Researcher: The target is a DUF4878 domain-containing protein from Lutibacter.

Target sequence: MKKSAIYVAILTVFSFIGFYSCSGTSSNSPGKAVISLYEKMKSQDFEKVAKMYVTKDGEQLSEDEAKKIEGLIGMGSKEYEKKGGLDTITIDEEKINDDGTSAKVDFTVHYKNGDTDKEHASLIKVNGDWFIQVTNF

Starting minibinder sequence: SEEELRREAERLAREIRRKASPQFEEALAAFEESGDDSEEGVEDVMQKNYELVLPQVKDIEDQQLKLLPFVLFYDEAERKVEEILRRIRRRRAQ

In silico complex, binder last:
Amino acid sequence: MKKSAIYVAILTVFSFIGFYSCSGTSSNSPGKAVISLYEKMKSQDFEKVAKMYVTKDGEQLSEDEAKKIEGLIGMGSKEYEKKGGLDTITIDEEKINDDGTSAKVDFTVHYKNGDTDKEHASLIKVNGDWFIQVTNF
Amino acid sequence: SEEELRREAERLAREIRRKASPQFEEALAAFEESGDDSEEGVEDVMQKNYELVLPQVKDIEDQQLKLLPFVLFYDEAERKVEEILRRIRRRRAQ
Repeated sequence: MKKSAIYVAILTVFSFIGFYSCSGTSSNSPGKAVISLYEKMKSQDFEKVAKMYVTKDGEQLSEDEAKKIEGLIGMGSKEYEKKGGLDTITIDEEKINDDGTSAKVDFTVHYKNGDTDKEHASLIKVNGDWFIQVTNF
Repeated sequence: SEEELRREAERLAREIRRKASPQFEEALAAFEESGDDSEEGVEDVMQKNYELVLPQVKDIEDQQLKLLPFVLFYDEAERKVEEILRRIRRRRAQ
């Protein structure tokens, strides 16, 4: 039984305040950014998780977009709790493009009940920090 | 192409909505009948909408195609729940 869609929905909600002015220090690589995102998910710090997302063009989400994404994350986190919650993340592969501006990361999510999901993320580099890219409508 | 991806995402969202609609309409009716206008009650019915979409997208490899249905249905579900909340609160006031 495949659970990869749960993972997509859990990636998240944004607060527009302090988006890049706080610390974009969570990582200097795309894989470390994914790990940092999941550490914040595990601690249920969804406001900080939301700050790790940008539009396809690298811009902060609007307040309305951020609230919508936060709602989706909250619903997704309830699915995690059915499995005892998040345990750890392992990075399976990291591919950075030739000019270092975008990346794809394949990774495995481990849940406390022993289940796993294989997932991937697309990231872009903004002002030296890696962020999760989301699709515009 | 990006245009083809967007059109496929829209087609997928319509299919998911059509398949999920009977179960979600049942959940909305139960929500209204309960008279529960608490935040927890709202969260429960929104979670039901999420759970109806999730199994229909879980095997899709393209992350953009996975996300689009959740966003579209979040907006629609939120509007329907707000309409029901207004009816519950109006009945309670009188």

All structures and binding outcomes discussed here are computed predictions, not measurements.

How is the variant with p.Glu2Asp and p.Glu61Asp predicted to bind compared with the starting design?

Modeller: More weakly, so the start remains the incumbent, the best design so far. The binder's Glu2 and Glu61 only graze target Lys56 and His120, respectively. Aspartate keeps the charge with less reach, yet no reliable binding arrangement emerges. Such light contacts do not readily explain that.

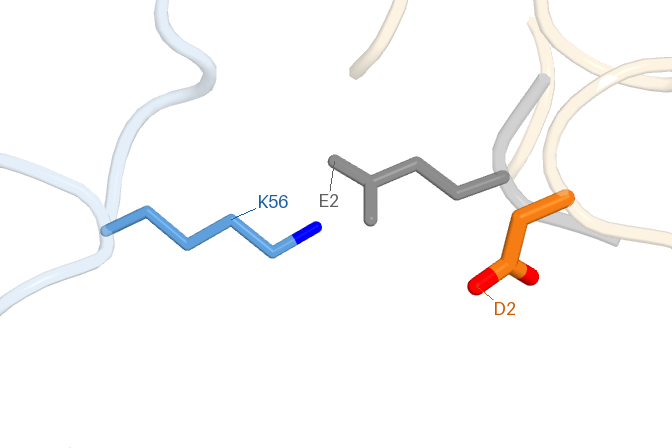
The p.Glu2Asp substitution near target Lys56, overlaid on the starting pose, with the old side chain gray, the new one orange and target residues blue. Throughout, dashed lines are the polar contacts of just the one model drawn; the discussion ignores those that don't recur across predictions.

Researcher: Would p.Lys58Ile with p.Leu68Met be expected to mature affinity?

Modeller: No, predicted affinity stays about flat, and the incumbent stands. Binder loop position 58 has no lasting target contact with either side chain. In helix 3, Leu68 brushes target Phe137, while the more flexible methionine brushes Thr135 and Asn136. The binder also shifts, and its Glu43 loses a salt bridge to target Lys78.

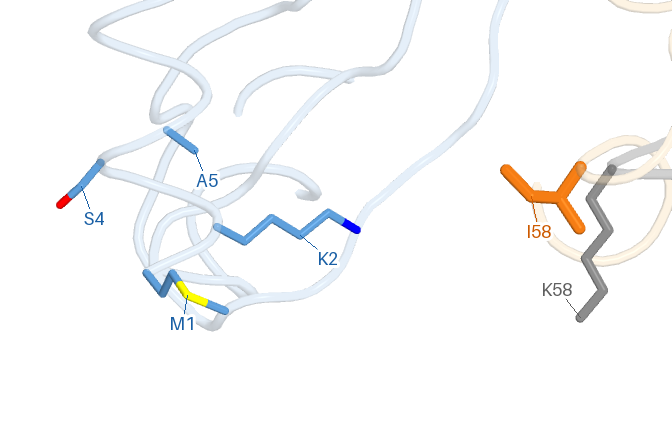
The p.Lys58Ile substitution, with target Met1, Lys2, Ser4 and Ala5.

Researcher: Should I expect p.Glu51Arg with p.Gln64Asn to boost binding?

Modeller: Yes, a boost is predicted, and this variant becomes the incumbent. In binder helix 2, Glu51 forms a salt bridge with target Lys82 but lies near the negative Glu79. Arginine reverses that trade, resting against Glu79 and pairing with its charge while lying near the positive Lys82. In helix 3, position 64 moves its contact from target Thr135 to Val134 as the pose adjusts. Pairing with Glu79 may be the better option, but either substitution could supply the gain.

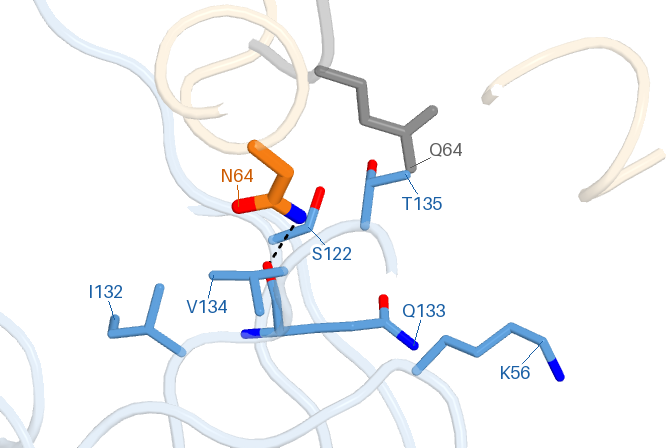
The p.Gln64Asn substitution, with target residues including Gln133, Val134 and Thr135.

Researcher: True or false: p.Met46Asn with p.Tyr50Glu would cost some predicted binding.

Modeller: True, the computed loss is large. In the incumbent's helix 2, Met46 lies against target Met75, and Tyr50 covers target Leu72, Met75, Gly76 and Glu79. The variant cannot be placed with confidence. Smaller polar side chains probably suit this largely nonpolar patch poorly, and glutamate may also repel Glu79.

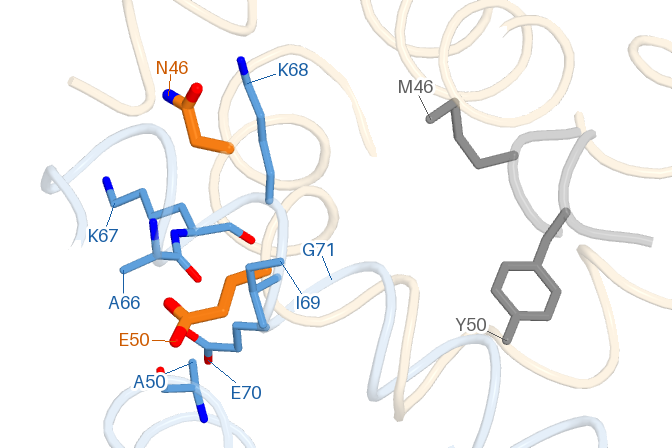
The p.Tyr50Glu and p.Met46Asn substitutions on the incumbent's pose, with target residues including Lys68, Ile69 and Glu70.

Researcher: Would p.Glu2Ile with p.Leu67Lys be expected to raise or lower binding?

Modeller: Lower it, by the prediction. Binder Glu2 forms a salt bridge with target Lys56, and binder Leu67 nestles against target Ile69 and Val134. Neither replacement holds a contact, and a charged lysine is plausibly unwelcome between those hydrophobic residues. The binder moves, bringing its Leu5 and Asn64 onto target Phe137, but its Met46 leaves target Met75, and its Tyr50 and Phe70 leave target Leu72.

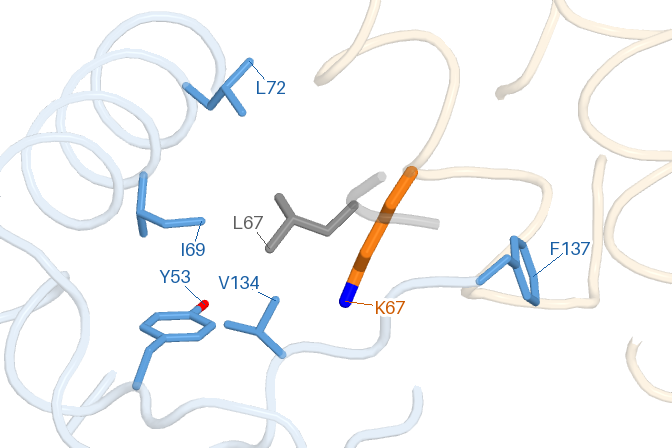
The p.Leu67Lys substitution, with target Tyr53, Ile69, Leu72, Val134 and Phe137.

Researcher: Does p.Gln47Tyr with p.Arg51Tyr strengthen or weaken the modelled complex?

Modeller: It weakens it greatly, leaving no dependable predicted pose. Binder Gln47 sits against target Met75 and Lys78 and hydrogen-bonds to the Met75 backbone and to Glu79, the salt-bridge partner of binder Arg51. Two bulky, neutral tyrosines probably cannot reproduce that polar network.

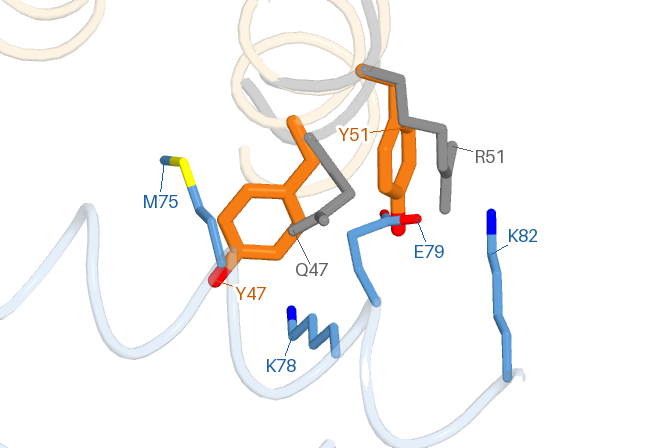
The p.Gln47Tyr and p.Arg51Tyr substitutions on the incumbent's pose, with target Met75, Lys78, Glu79 and Lys82.

Researcher: Describe how the variant with p.Tyr50Ile and p.Asn64Tyr compares with the incumbent.

Modeller: It is predicted to bind far more weakly, and its placement is uncertain. Branched isoleucine lacks the broad ring that binder Tyr50 lays across the target helix around Gly76. Tyrosine at 64 adds bulk where asparagine meets target Val134. Either change of shape could be responsible.

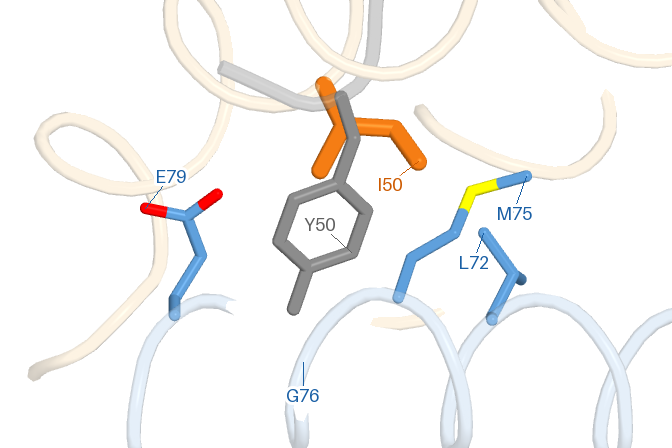
The p.Tyr50Ile substitution on the incumbent's pose, with target Leu72, Met75, Gly76 and Glu79.

Researcher: Would p.Tyr50His with p.Leu67Phe count as affinity-maturing in the predictions?

Modeller: No, computed affinity erodes sharply, with no trustworthy pose. Histidine keeps a ring at binder position 50, but a smaller, more polar one to face target Leu72 and Met75. Phenylalanine keeps position 67 hydrophobic but may crowd target Ile69 and Val134. Broad chemical similarity seems insufficient at one site or both.

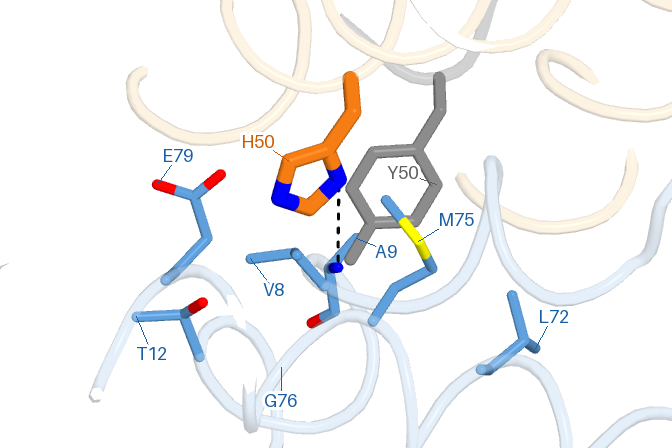
The p.Tyr50His substitution, with target residues including Leu72, Met75, Gly76 and Glu79.

Researcher: Should I expect a boost from p.Arg6Leu with p.Tyr50Lys?

Modeller: No, expect a steep decline. Arg6, in binder helix 1, only skims target Asn136, whereas Tyr50 lies across the target helix from Leu72 to Glu79. Lysine could in principle pair with Glu79, but no convincing complex appears. Losing the ring is the likelier cause, though it is not isolated.

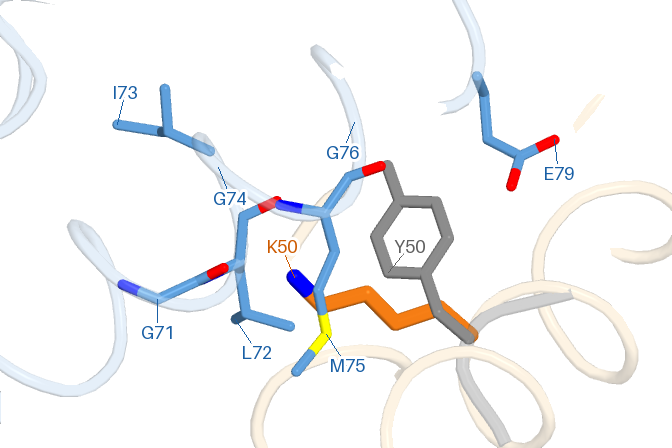
The p.Tyr50Lys substitution on the incumbent's pose, with target residues including Leu72, Met75 and Glu79.

Researcher: True or false: p.Gln63Glu with p.Asp75Glu would cost some modelled binding.

Modeller: True, predicted binding falls. Binder Gln63 hydrogen-bonds to target Glu119 and leans on His120. In the shifted pose, glutamate makes only glancing contact with target His120 and Thr135. Binder position 75 keeps its packing and salt bridge with target Lys68, so suspicion falls on position 63, where an acid replaces a hydrogen-bond donor near Glu119.

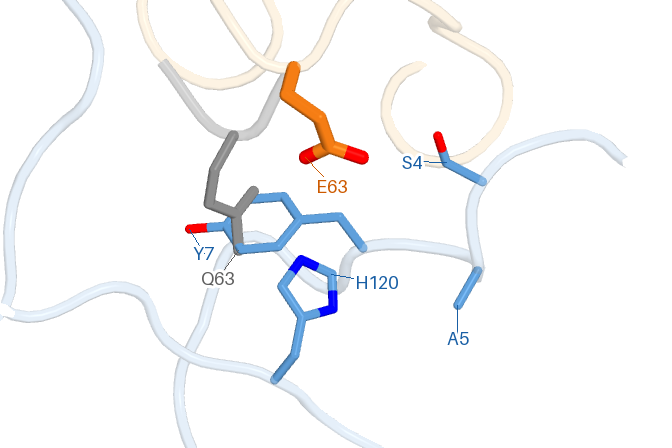
The p.Gln63Glu substitution, with the incumbent overlaid on the variant's pose, and target Ser4, Ala5, Tyr7 and His120.

Researcher: Would p.Glu61Lys with p.Asp62Ala raise or lower expected binding?

Modeller: Lower it considerably, with no clear pose predicted. In this binder loop, Glu61 rests on target His120, while Asp62 has no consistent partner on the target. Reversing one negative charge and removing another may disturb that contact or the shape of the loop leading into helix 3.

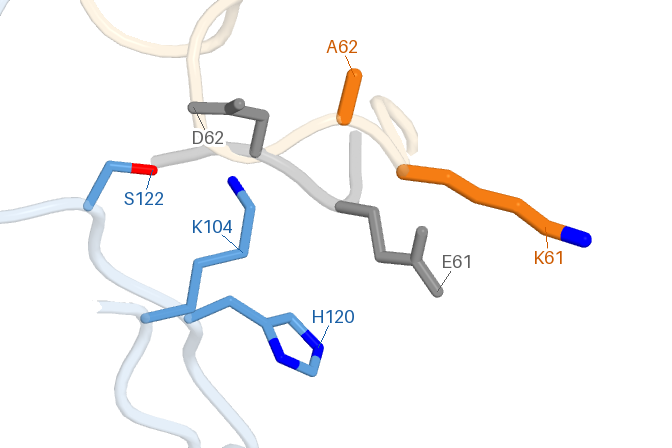
The p.Glu61Lys and p.Asp62Ala substitutions on the incumbent's pose, with target Lys104, His120 and Ser122.

Researcher: Does p.Ala20Lys with p.Glu78Leu strengthen or weaken the predicted complex?

Modeller: It strengthens the modelled complex, and both substitutions pass into the new incumbent. Binder positions 20, in helix 1, and 78, in helix 3, make no sustained target contact before or after. The pose shifts, so the effect may be indirect, but the contacts do not explain it.

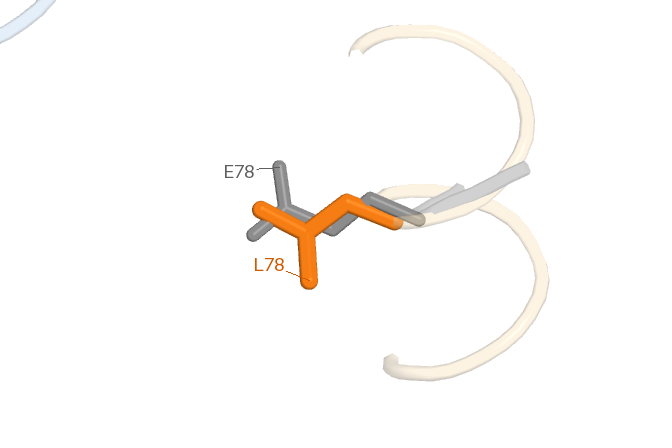
The p.Glu78Leu substitution, with no target residue near enough to draw.

Researcher: How does the variant with p.Tyr50Phe and p.Asp62Ser compare with this incumbent?

Modeller: It is predicted to bind much more weakly and has no reliable placement. Phenylalanine removes only the hydroxyl from binder Tyr50, which lies against target Leu72, Met75, Gly76 and Glu79. That hydroxyl may matter, but binder Asp62, now lightly touching target His120, changes too, so the loop could also be responsible.

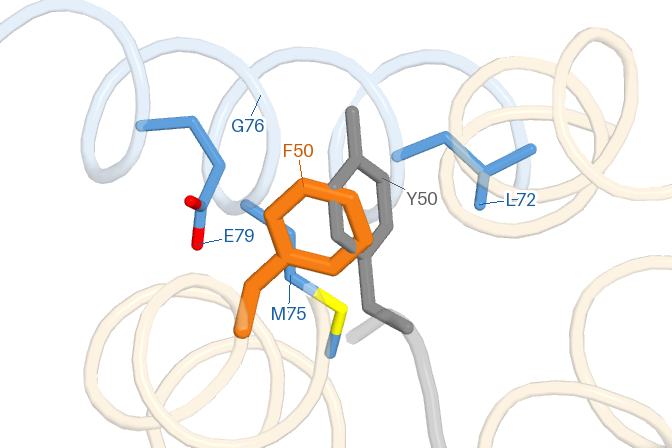
The p.Tyr50Phe substitution on the incumbent's pose, with target Leu72, Met75, Gly76 and Glu79.

Researcher: Is p.Glu43Asp with p.Lys66His predicted to mature affinity?

Modeller: No, modelled affinity erodes badly, and the pose is unresolved. Binder Glu43 scarcely reaches target Lys78, but binder Lys66 forms a salt bridge with target Glu119. Histidine is shorter and mostly neutral, so it probably cannot maintain that pairing, although the shorter acid at 43 may contribute.

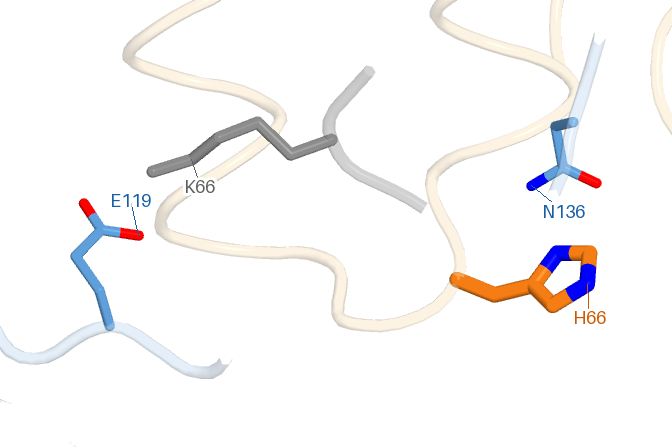
The p.Lys66His substitution on the incumbent's pose, with target Glu119 and Asn136.

Researcher: Should I expect p.Glu61His with p.Val71Met to boost binding?

Modeller: No, expect a large decline. Binder Glu61 now hydrogen-bonds to target His120 as well as resting on it, and binder Val71 meets target Phe137. The variant finds no credible pose. Histidine may disrupt the hydrogen bond, or methionine may be too long for the space that compact valine fills.

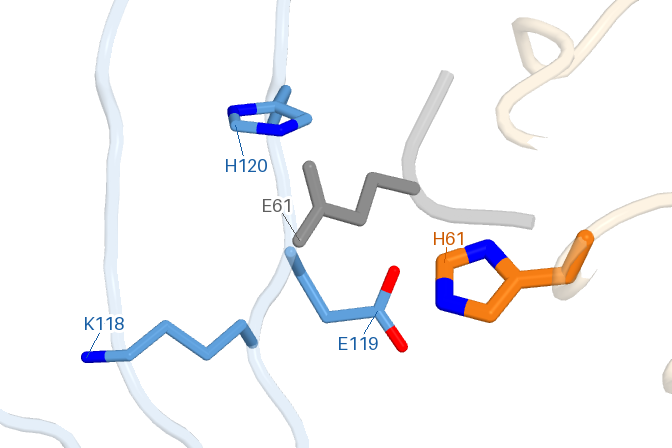
The p.Glu61His substitution on the incumbent's pose, with target Lys118, Glu119 and His120.

Researcher: True or false: p.Glu43Trp with p.Phe70Leu would cost some predicted binding.

Modeller: True, a heavy loss is predicted, with no well-defined complex. Tryptophan puts a large ring at the interface edge near target Lys78, while leucine shrinks the surface that binder Phe70 offers target Leu72. Crowding at the first site and looser packing at the second are both plausible.

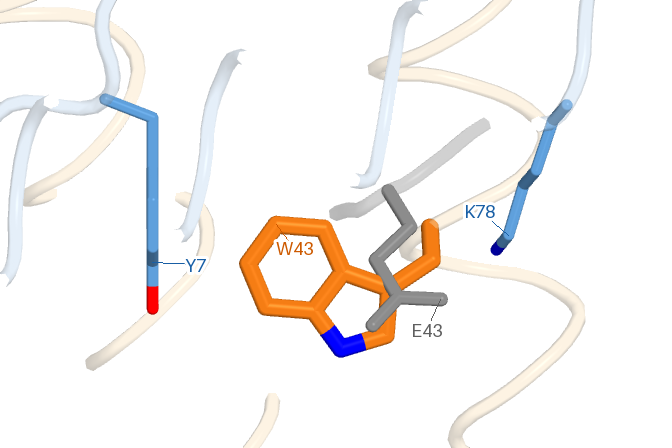
The p.Glu43Trp substitution, with target Tyr7 and Lys78.

Researcher: Would p.Leu65Ser with p.Tyr74Glu be expected to raise or lower binding?

Modeller: Lower it a great deal, and the predicted placement is unreliable. Binder Tyr74 lies along target Lys68, Leu72 and Met75. Glutamate might attract the lysine but would probably cover the nonpolar pair poorly. Binder Leu65 has no persistent target contact, though serine there could destabilize helix 3.

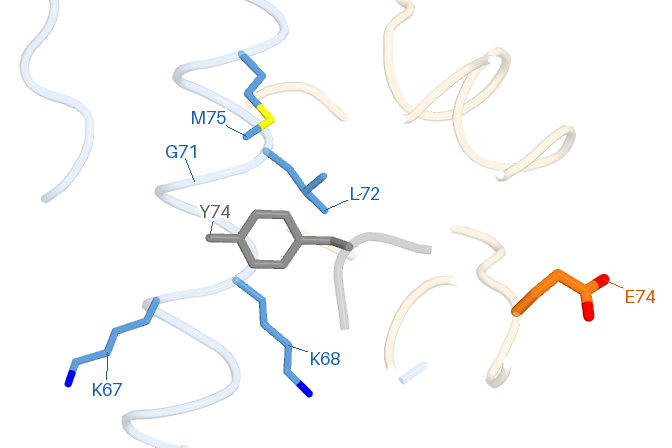
The p.Tyr74Glu substitution on the incumbent's pose, with target residues including Lys68, Leu72 and Met75.

Researcher: Does p.Gln63Asn with p.Pro69Ile strengthen or weaken the computed complex?

Modeller: It greatly strengthens the predicted complex, and this variant becomes the incumbent. Binder Gln63 by now only brushes target Phe107, Glu119, His120 and Ala121, whereas the shorter asparagine hydrogen-bonds to the His120 backbone. Binder position 69 holds no steady contact either way, but replacing proline may make helix 3 more regular.

As the pose shifts, binder Glu2 and Arg6 gain hydrogen bonds to target Asn136 and its backbone, respectively, and the backbone of binder Glu61 gains one to target His120. Binder Lys66 loses its salt bridge to target Glu119, and binder Asp75 loses its packing, though not its salt bridge, with target Lys68. The new hydrogen bonds may outweigh those losses, but neither substitution can be credited alone.

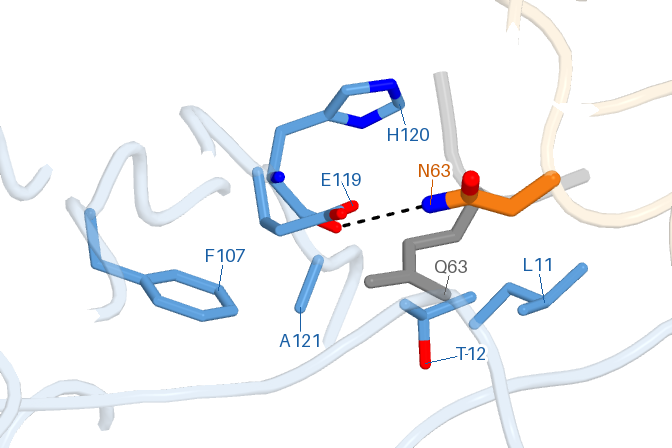
The p.Gln63Asn substitution, with target residues including Phe107, Glu119, His120 and Ala121.

Researcher: Which design is best overall?

Modeller: That last variant, which is predicted to bind far better than the start and has a confidently modelled interface. It carries p.Ala20Lys, p.Glu51Arg, p.Gln63Asn, p.Gln64Asn, p.Pro69Ile and p.Glu78Leu.

Final sequence: SEEELRREAERLAREIRRKKSPQFEEALAAFEESGDDSEEGVEDVMQKNYRLVLPQVKDIEDNNLKLLIFVLFYDEALRKVEEILRRIRRRRAQ

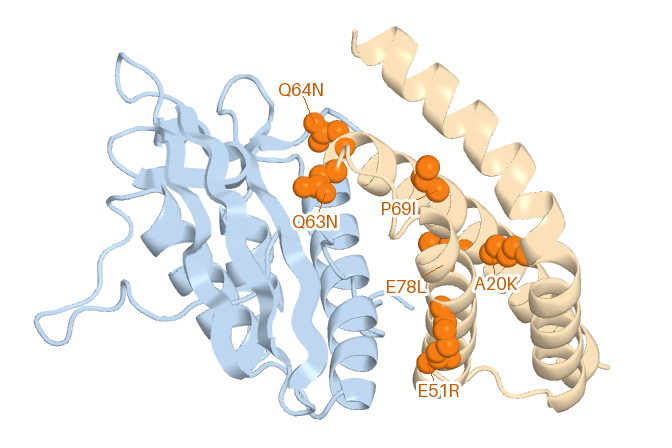
The whole final complex, with the target pale blue, the binder pale orange and the side chains that differ from the start as orange spheres.

Researcher: What does this target want from a binder?

Modeller: Since substitutions come in pairs, preferences at single positions are inferences. The predictions favor aromatic binder residues Tyr50, Phe70 and Tyr74 over the target helix around Leu72 and Met75. They also favor the aliphatic Leu67, Leu68 and Val71, which together cover target Ile69, Val134 and Phe137.

Around that core, they favor polar side chains of suitable reach: binder Gln47 and Arg51 for target Glu79, and an acid at binder position 75 for target Lys68. Short amides at binder positions 63 and 64 bond to the target backbone at His120 and Thr135, while binder Glu2 and Arg6 hold target Asn136. Away from the contacts, the favored binder has Lys20, Leu78 and isoleucine in place of Pro69.

The predictions argue against putting charge into the hydrophobic core, enlarging side chains that already fit, or altering the binder's acidic loop pair, Glu61 and Asp62. Most consistently, they favor keeping binder Tyr50, since every variant that replaces it, even with phenylalanine, is predicted to fare far worse.